# Tuning a minibinder against a Bifidobacterium LuxR family regulator

The surface this binder covered was a helix near the target's N-terminus, together with neighbouring loops and the start of a later helix. It offered a patch of hydrophobic side chains with polar and charged groups around the edge. The target was a LuxR family two-component transcriptional regulator from Bifidobacterium, and the binder was a helical protein of 66 residues. All structures and outcomes here came from prediction and interface scoring, and none was measured.

Target sequence: MEHKRNTLLIVDNDHITLMALHSFLSKALPDFDLLPPADGGDKAIQRCTGAFDPPQVLLIDMSMSGINGPMAIRAIRRENRDIRMLAMTSFTLEDYAREAAEAGAQGIISKNDVQHMADALQAVADDRLWDGGAKVAFDDAATAYKRVKAERKNDLSAREIEAVNAWCRGMTAARIAESMDVSENTVRTYLARASEKLGCASRKELISTWLRLRSR

Starting binder: MKKLSMEEIMEQLREIAPEVERISASLFSLIINLLNILENSDPSEEEIAEFQGYLEAIKERVKENQ

Modelled complex:
């Protein structure tokens, strides 16, 4: 019955911020392993997608130069289902909460809300959400992963979109083929390509994924 | 260099904050963050010395932005 420690990576451009938060959180979260912090979004991406042992929890600043927080979160989430990400910002939560949620984070906190920061990190480490009081819905990591990965819907061809839309309306492959003036085999090819592009393993998953993407 | 207490470090951060706010939003945010960390922690002597170093680094950044 071994208690596995959470690893935490802190990301911010400012080295004073990194050192001060690292020191504070080391004491506030004695059951976490705080990794050497990263001073940019590019380093966060490299650490989270290029290494064999990515951090389990990420605390990442929204407004960084170069690769900013939303860009880094999205790049990481596109490749990783598991990392729990808490965004932080020195600015109004309302200004960044939607971007953080859309990019695939599990929550957001003000950098100035130091008294709750350890609780927020523990919450996301435990697969809970931390919305910081923002009026924005966050997704758990697995749900965010599916959504961010499916954002490639714009890569579907016009014919693939037509076939998927008909499929979602409940039409059979035979009916779709007739309406599109193609063979049934060609319809199956369009649906298979769409499924591959959207990362879906089943027809049920394809329907649910596509319907969510169209309602945005 | 004179050793400062936690209270003296916080007082100096508060003293420079209004001028820093006019110069740099990012430096101002850093000052507020450090004040919040100090208010929510029980730093050791070694940690207090680290925060004094941060205060001096911020003062240098203020000079560079003027």
């Amino acid at each position: 019955m071994e208690h596995k420690r959470n690893t935490l990576l802190i990301v911010d451009n400012d080295h004073i911020t990194l050192m001060a938060l690292h020191s504070f959180l080391s004491k506030a979260l004695p059951d976490f392993d705080l990794l050497p912090p990263a001073d940019g979004g590019d380093k966060a991406i490299q650490r989270c997608t290029g290494a064999f042992d990515p951090p389990q929890v990420l605390l990442i600043d929204m407004s960084m130069s170069g690769i900013n927080g939303p860009m880094a979160i999205r790049a990481i989430r596109r490749e990783n289902r598991d990392i729990r990400m808490l965004a932080m910002t020195s600015f109004t939560l309302e200004d960044y909460a939607r971007e953080a949620a859309e990019a695939g984070a599990q929550g957001i906190i003000s950098k100035n809300d130091v008294q709750h920061m350890a609780d927020a990190l523990q919450a996301v480490a435990d697969d809970r959400l931390w919305d910081g009081g923002a009026k924005v819905a966050f997704d758990d990591a697995a749900t965010a992963y599916k959504r961010v990965k499916a954002e490639r819907k714009n890569d579907l061809s016009a014919r693939e979109i037509e076939a998927v839309n008909a499929w979602c309306r409940g039409m059979t492959a035979a009916r779709i083929a007739e309406s599109m003036d193609v063979s049934e085999n060609t319809v199956r090819t369009y649906l298979a390509r769409a499924s591959e592009k959207l990362g879906c393993a089943s027809r049920k998953e394809l329907i649910s994924t596509w319907l969510r993407l169209r309602s945005r | 260099m004179k050793k400062l207490s936690m209270e003296e470090i916080m007082e100096q951060l508060r003293e420079i904050a209004p001028e820093v706010e006019r110069i740099s939003a990012s430096l101002f945010s850093l000052i507020i963050n450090l004040l919040n960390i100090l208010e929510n922690s029980d730093p050791s002597e070694e940690e207090i010395a680290e925060f004094q170093g941060y205060l001096e680094a911020i003062k240098e950044r203020v000079k560079e932005n003027q």

At the start, Leu30, Leu34 and Ile37 on the binder's second helix lay across the hydrophobic patch, between them touching target residues that included Ile16, Ala20, Leu21, Phe24 and Val114. From the third helix, binder Tyr54 rested on Ile16, Met19 and Ala20, while Glu47 and Arg61 formed salt bridges with target Lys27 and Asp14, respectively. Each round applied mutations to the best design so far, the incumbent, and compared the result with it.

Round 1. Ala25→Pro/Leu30→Ala, both in the binder's second helix, scored far below the starting design. Leu30 had packed against target Ile16 and Thr17, whereas the short alanine only grazed them and Asp14. Position 25 had no steady target contact in either form, but proline lacks a backbone NH and can disturb a helix. Lost packing, a distorted helix or both could have been responsible.

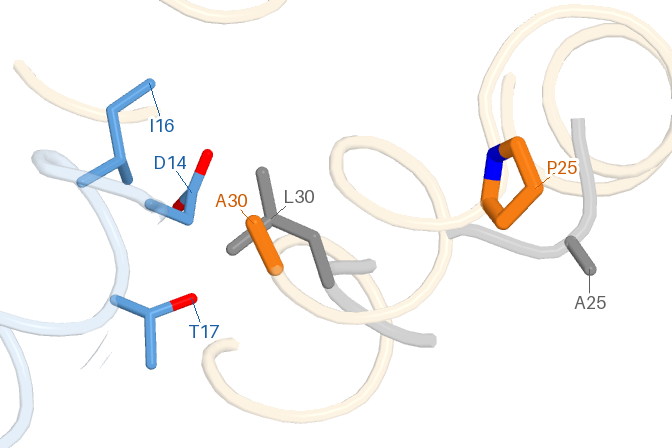
Leu30→Ala and Ala25→Pro are shown near target Asp14, Ile16 and Thr17, with old side chains gray, new ones orange and target residues blue. Only one of the repeated predictions is pictured each time, with dashes for its possible hydrogen bonds; the text counts only contacts that most of the models share.

Round 2. Leu30→His/Arg61→Met ranked worse than the starting design. His30 traded hydrophobic packing for hydrogen bonds to target Asp14 and Thr17. On the third helix, neutral Met61 gave up the salt bridge to Asp14 and found no steady partner. The binder shifted, also losing the hydrogen bond from its Asn33 to the backbone of target Lys111. The new polar contacts apparently did not cover these losses.

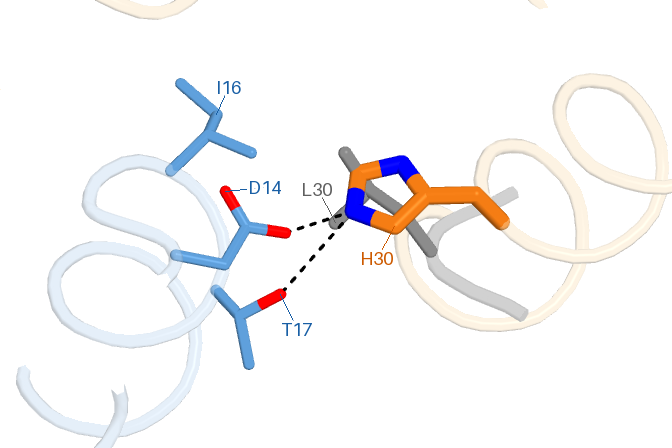
Leu30→His is shown with target Asp14, Ile16 and Thr17.

Round 3. Ser29→Gly/Leu30→Ile, neighbours in the second helix, scored above the starting design and became the incumbent. Position 29 was at the margin of the interface before and after. Ile30 kept target Thr17 and reached Leu21 and Lys111 as the pose shifted, while binder Leu27 picked up Ile16 and binder Ser26 hydrogen-bonded to Lys111. Isoleucine is as large and greasy as leucine but branches closer to the backbone, which may have suited this seating, although the glycine could also have contributed.

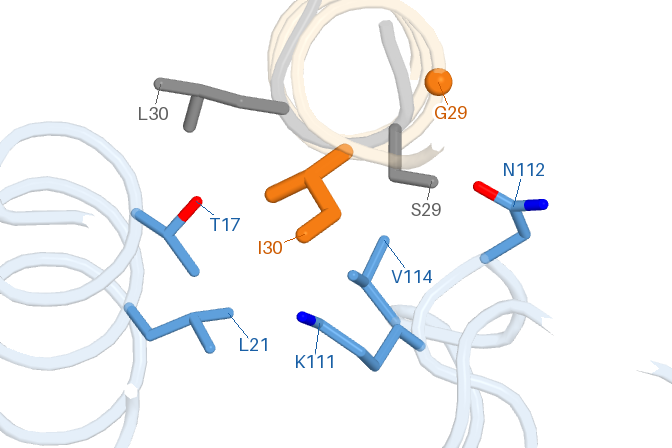
Leu30→Ile and Ser29→Gly are shown with target Thr17, Leu21, Lys111, Asn112 and Val114, the old binder laid onto the new pose.

Round 4. Ser24→Asn/Ala57→Tyr was predicted to be very damaging. In a binder loop, Ser24 had only brushed target Asp14, and asparagine made no steady contact. On the third helix, Tyr57 packed on target Ile16 as alanine had, but the binder moved and lost the Ser26 hydrogen bond and the Leu27 packing. A large ring may have been hard to fit where a methyl group already reached the target.

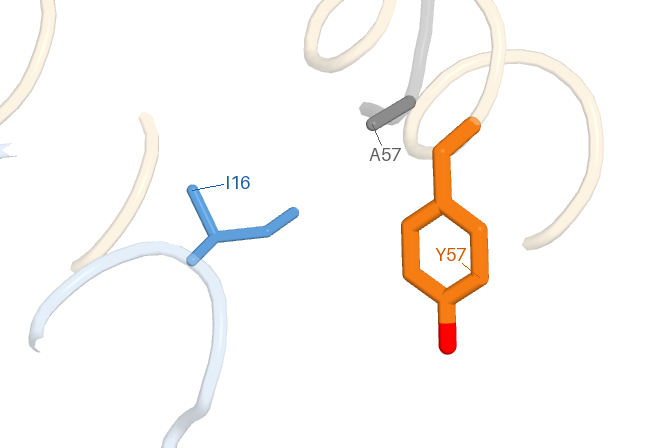
Ala57→Tyr is shown against target Ile16.

Round 5. Glu47→Leu/Glu50→Arg, on the third helix, was far inferior by the score. Both glutamates had formed salt bridges with target Lys27, and both bridges disappeared. Leu47 packed on target Ser23, and Arg50 preserved a hydrogen bond to that serine. Removing both negative charges and adding a positive one near a lysine was a plausible cause, though binder Ile30 also lost its packing on Thr17 and Leu21.

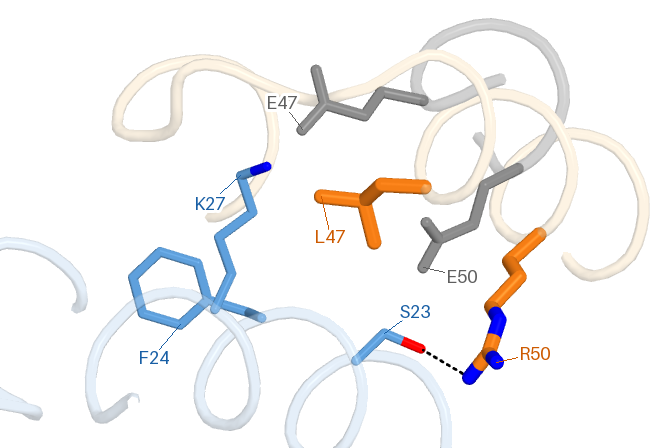
Glu47→Leu and Glu50→Arg are shown with target Ser23, Phe24 and Lys27.

Round 6. Asn33→Tyr/Ile58→Ser ranked far worse than the incumbent. Asn33, on the second helix, had hydrogen-bonded to the backbone of target Asn112, and Ile58, on the third, had packed on Ile16. The variant could not be placed on the target with confidence, so its contacts were unknown. Crowding by the tyrosine and the loss of a hydrophobic side chain at 58 were both possible explanations.

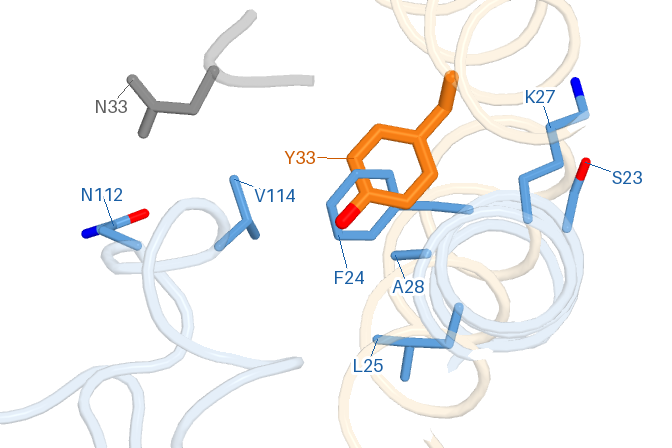
Asn33→Tyr is shown near target Phe24, Asn112 and Val114, the variant laid onto the earlier design's pose.

Round 7. With Leu34→Phe/Glu50→Asp, the design was expected to be a much weaker binder. Leu34 had touched target Ala20, Phe24 and Val114, but in a shifted pose the larger, stiffer phenylalanine kept only Ala20. Asp50 retained the negative charge on a shorter side chain, yet held neither the hydrogen bond to target Ser23 nor the salt bridge to Lys27. Keeping the chemical class at both positions had not kept the fit.

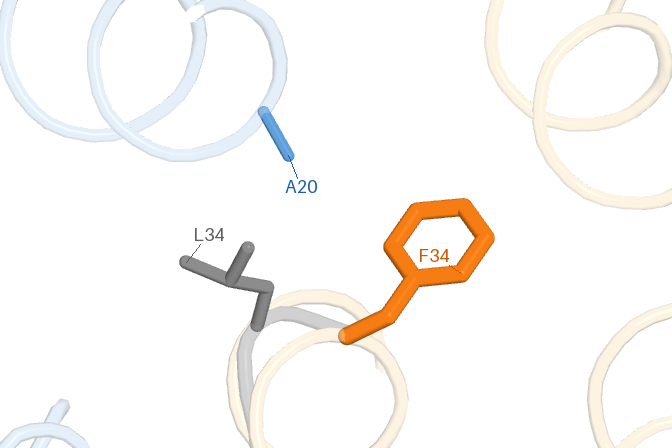
Leu34→Phe is shown with target Ala20, the old binder laid onto the new pose.

Round 8. Glu50→Gln/Tyr54→Leu, both in the third helix, was predicted to be advantageous and became the incumbent. Gln50 had no steady contact, so the glutamate's bonds to target Ser23 and Lys27 had evidently been dispensable in this combination. Leu54 lost tyrosine's hydrogen bond to the Met19 backbone but still packed on Met19 and Ala20. The binder resettled, bringing its Ile30 onto target Ala20 and Val114 and its Ser26 into a backbone hydrogen bond with Asn112. The smaller leucine may have allowed a snugger fit, but neither mutation was tested alone.

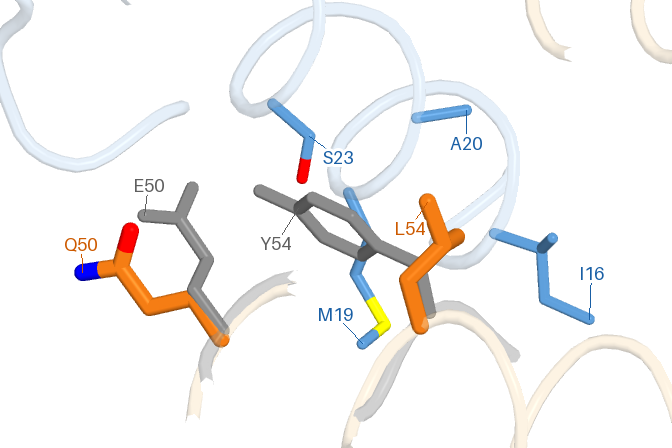
Tyr54→Leu and Glu50→Gln are shown with target Ile16, Met19, Ala20 and Ser23, the old binder laid onto the new pose.

Round 9. Leu27→Ile/Leu34→Arg, in the second helix, scored far below the new incumbent. Binder Leu27 had covered target Ile16, and Leu34 by now lay against Ser23 and Phe24. No reliable binding mode emerged for the variant. Arginine would have put a positive charge on a hydrophobic spot close to target Lys27, a likely cost, though the altered branching at binder position 27 might also have mattered.

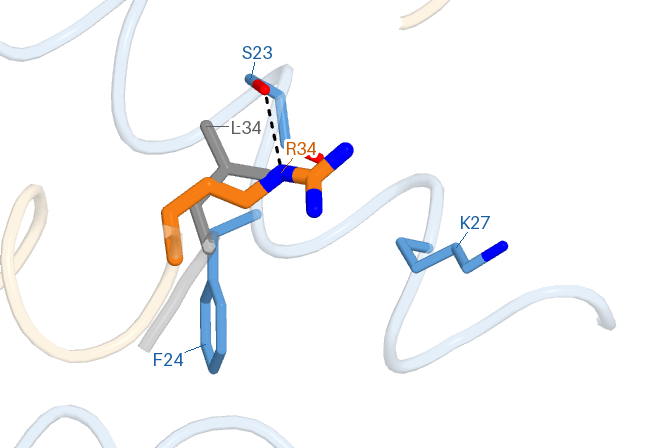
Leu34→Arg is shown near target Ser23, Phe24 and Lys27.

Round 10. Ile30→Ala/Arg61→His was far inferior by the score. Ile30 had packed into the patch formed by target Ala20, Leu21 and Val114, and Arg61 had paired with Asp14 while leaning on Ile16. The binder adopted a different pose, in which Ala30 touched Ile16 and the shorter, mostly neutral His61 had no steady contact. Removing a hydrophobic anchor and a salt bridge together probably left too little to hold the earlier placement.

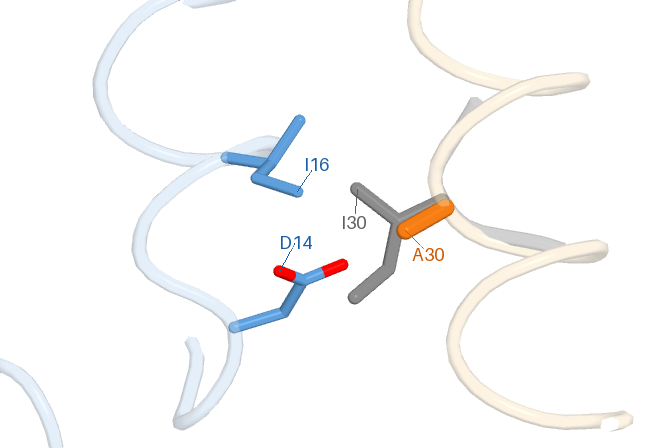
Ile30→Ala is shown with target Asp14 and Ile16, the old binder laid onto the new pose.

Round 11. Phe51→Tyr/Arg61→Leu, on the third helix, ranked worse than the incumbent. Phe51 had packed on target Ser23 and Lys27, but the binder docked differently and Tyr51 only skimmed Phe24, Val114 and Gln115. Leu61 found hydrophobic partners in Ile16, Met19 and Ala20 but could not pair with Asp14. As with methionine and histidine, the salt bridge was gone, suggesting that arginine's charge and reach helped position the binder.

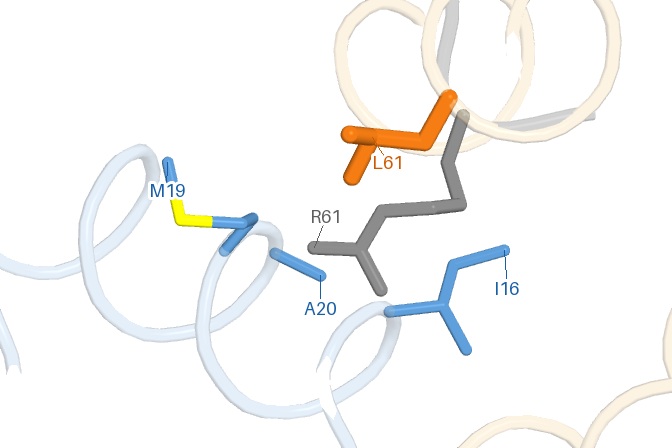
Arg61→Leu is shown with target Ile16, Met19 and Ala20, the old binder laid onto the new pose.

Round 12. Leu38→Ala/Ser41→Thr was expected to give a weaker binder. Leu38, late in the second helix, had packed on target Lys27, and alanine lost that contact. In the following loop, Thr41 both packed on and hydrogen-bonded to the lysine, which serine had hardly reached. A lysine has a long hydrocarbon stem, and covering it with leucine may have been worth more than the new loop contacts.

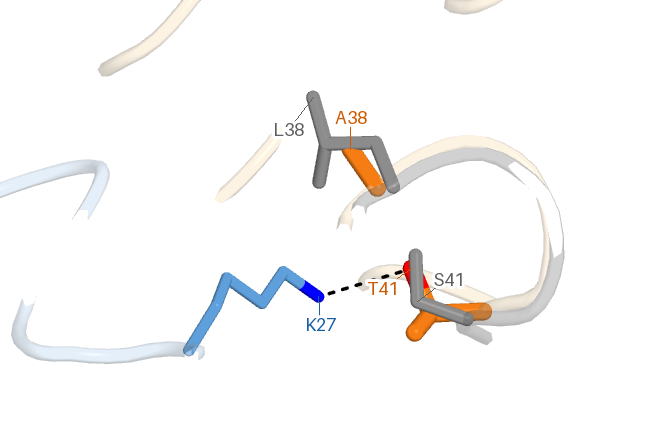
Ser41→Thr and Leu38→Ala are shown beside target Lys27.

Round 13. Asn33→His/Leu54→His was predicted to be severely damaging. In the incumbent, Asn33 sat against target Phe24 and Val114, and Leu54 against Met19 and Ala20. The prediction gave no trustworthy pose for the variant. Polar rings may have fitted poorly on these hydrophobic surfaces, and this echoed the result with tyrosine at 33, although both times a second mutation was present.

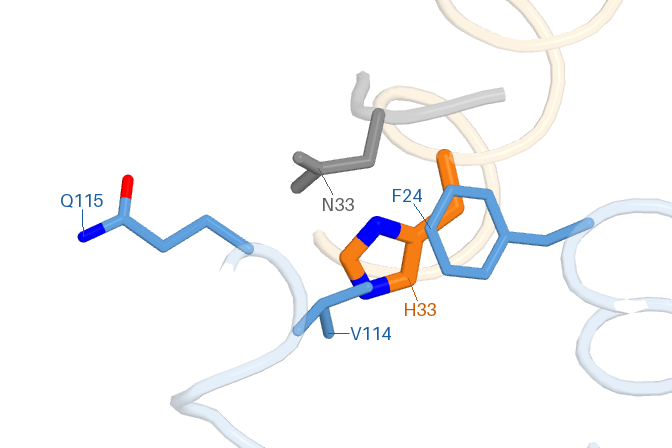
Asn33→His is shown near target Phe24, Val114 and Gln115, the variant laid onto the earlier design's pose.

Round 14. Leu34→Tyr/Leu54→Val scored below the incumbent. Both positions kept their target partners, Ser23 and Phe24 for Tyr34, and Met19 and Ala20 for Val54. Elsewhere, binder Phe51 came off Ser23 and Lys27, while Ile37 and Gln50 gained contacts. Those exchanges did not clearly explain the drop, but enlarging one side chain and shortening the other may have changed how the two helices sat.

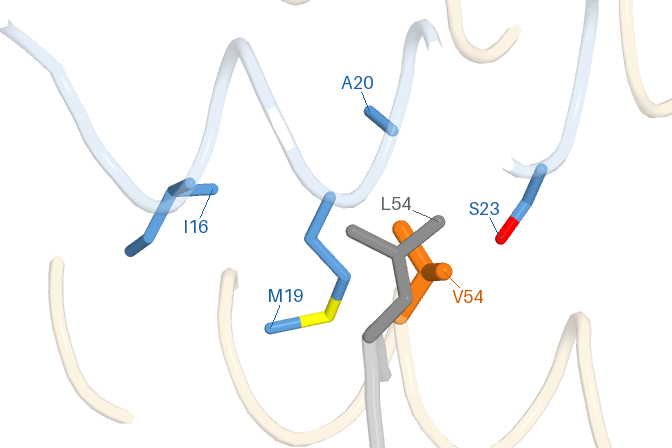
Leu54→Val is shown with target Ile16, Met19, Ala20 and Ser23.

Round 15. Ile30→Val/Ile58→Pro ranked far worse, and the variant's placement was too uncertain to read contacts from. Valine removed one carbon from the side chain that had packed on target Ala20, Leu21 and Val114. Ile58 by now only grazed Ile16, but a proline within the third helix could have disrupted the binder's own fold. The round therefore said little about valine alone.

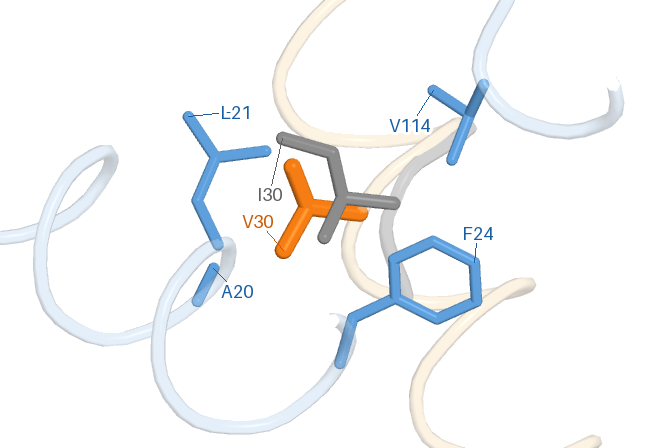
Ile30→Val is shown near target Ala20, Leu21, Phe24 and Val114, the variant laid onto the earlier design's pose.

Round 16. Ala25→Leu/Ile37→Val, toward opposite ends of the second helix, was predicted to be tolerated, scoring about level with the incumbent, which stayed. Leu25 packed on target Asn112, which alanine had only brushed. Val37 kept target Lys27 and exchanged Ala28 for Phe24. These positions seemed to have some freedom in size, unless a gain at one masked a loss at the other.

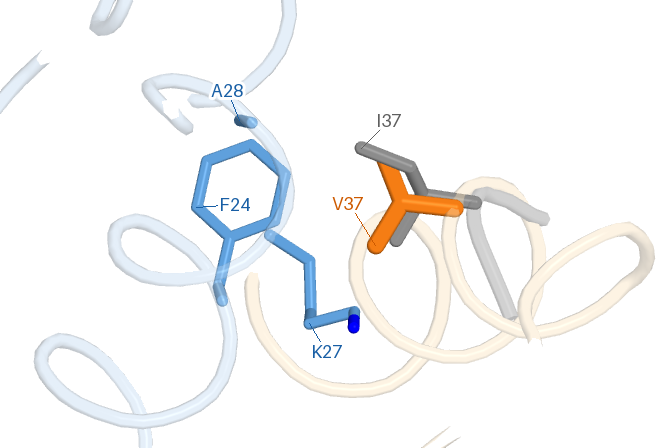
Ile37→Val is shown with target Phe24, Lys27 and Ala28.

Round 17. Gly29→Ser/Ile37→Leu ranked about the same as the incumbent and was not carried forward. Where glycine had scarcely touched target Val114, Ser29 packed on it and on Asn112, and hydrogen-bonded to the Asn112 backbone. Leu37 added Phe24 to its contacts with Lys27 and Ala28. The extra contacts brought no clear predicted benefit. Restoring serine at no evident cost also hinted that isoleucine had been the more useful mutation in round 3.

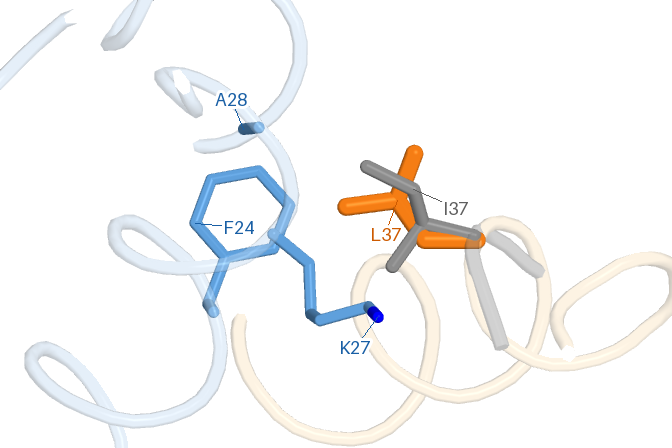
Ile37→Leu is shown with target Phe24, Lys27 and Ala28.

The best design overall was the one from round 8, carrying Ser29→Gly/Leu30→Ile/Glu50→Gln/Tyr54→Leu. It ranked far better than the starting binder, and its interface was predicted with confidence.

Final binder: MKKLSMEEIMEQLREIAPEVERISASLFGIIINLLNILENSDPSEEEIAQFQGLLEAIKERVKENQ

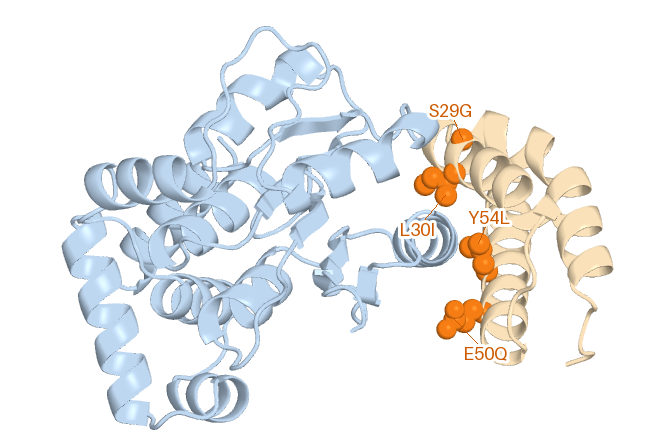
The whole final complex is shown with the target pale blue, the binder pale orange and the side chains that differ from the start as orange spheres.

Because the mutations came in pairs, the lessons for single positions remained inferences. At the centre, the predictions favored medium-sized aliphatic side chains on the binder: Ile30 against target Ala20, Leu21 and Val114, Leu34 against Ser23 and Phe24, and Leu54 against Met19 and Ala20. Binder Leu27 and a small Ala57 covered target Ile16, while a compact Asn33 lay against Phe24 and Val114.

At the edges, the predictions favored complementary charges, with binder Arg61 facing target Asp14 and Glu47 facing Lys27. Binder Leu38 and Phe51 also packed on that lysine, and position 37 accepted isoleucine, valine or leucine. Position 29 accepted glycine or serine, and position 50 needed no salt bridge when it was glutamine alongside Leu54.

The predictions argued against prolines in the helices, alanine at 30 or 38, rings at 33, 34 or 57, histidine at 30 or 54, and replacing Arg61. They also disfavored arginine at 34 or 50, near target Lys27. Overall, they favored a closely fitted hydrophobic centre with a salt bridge at each end.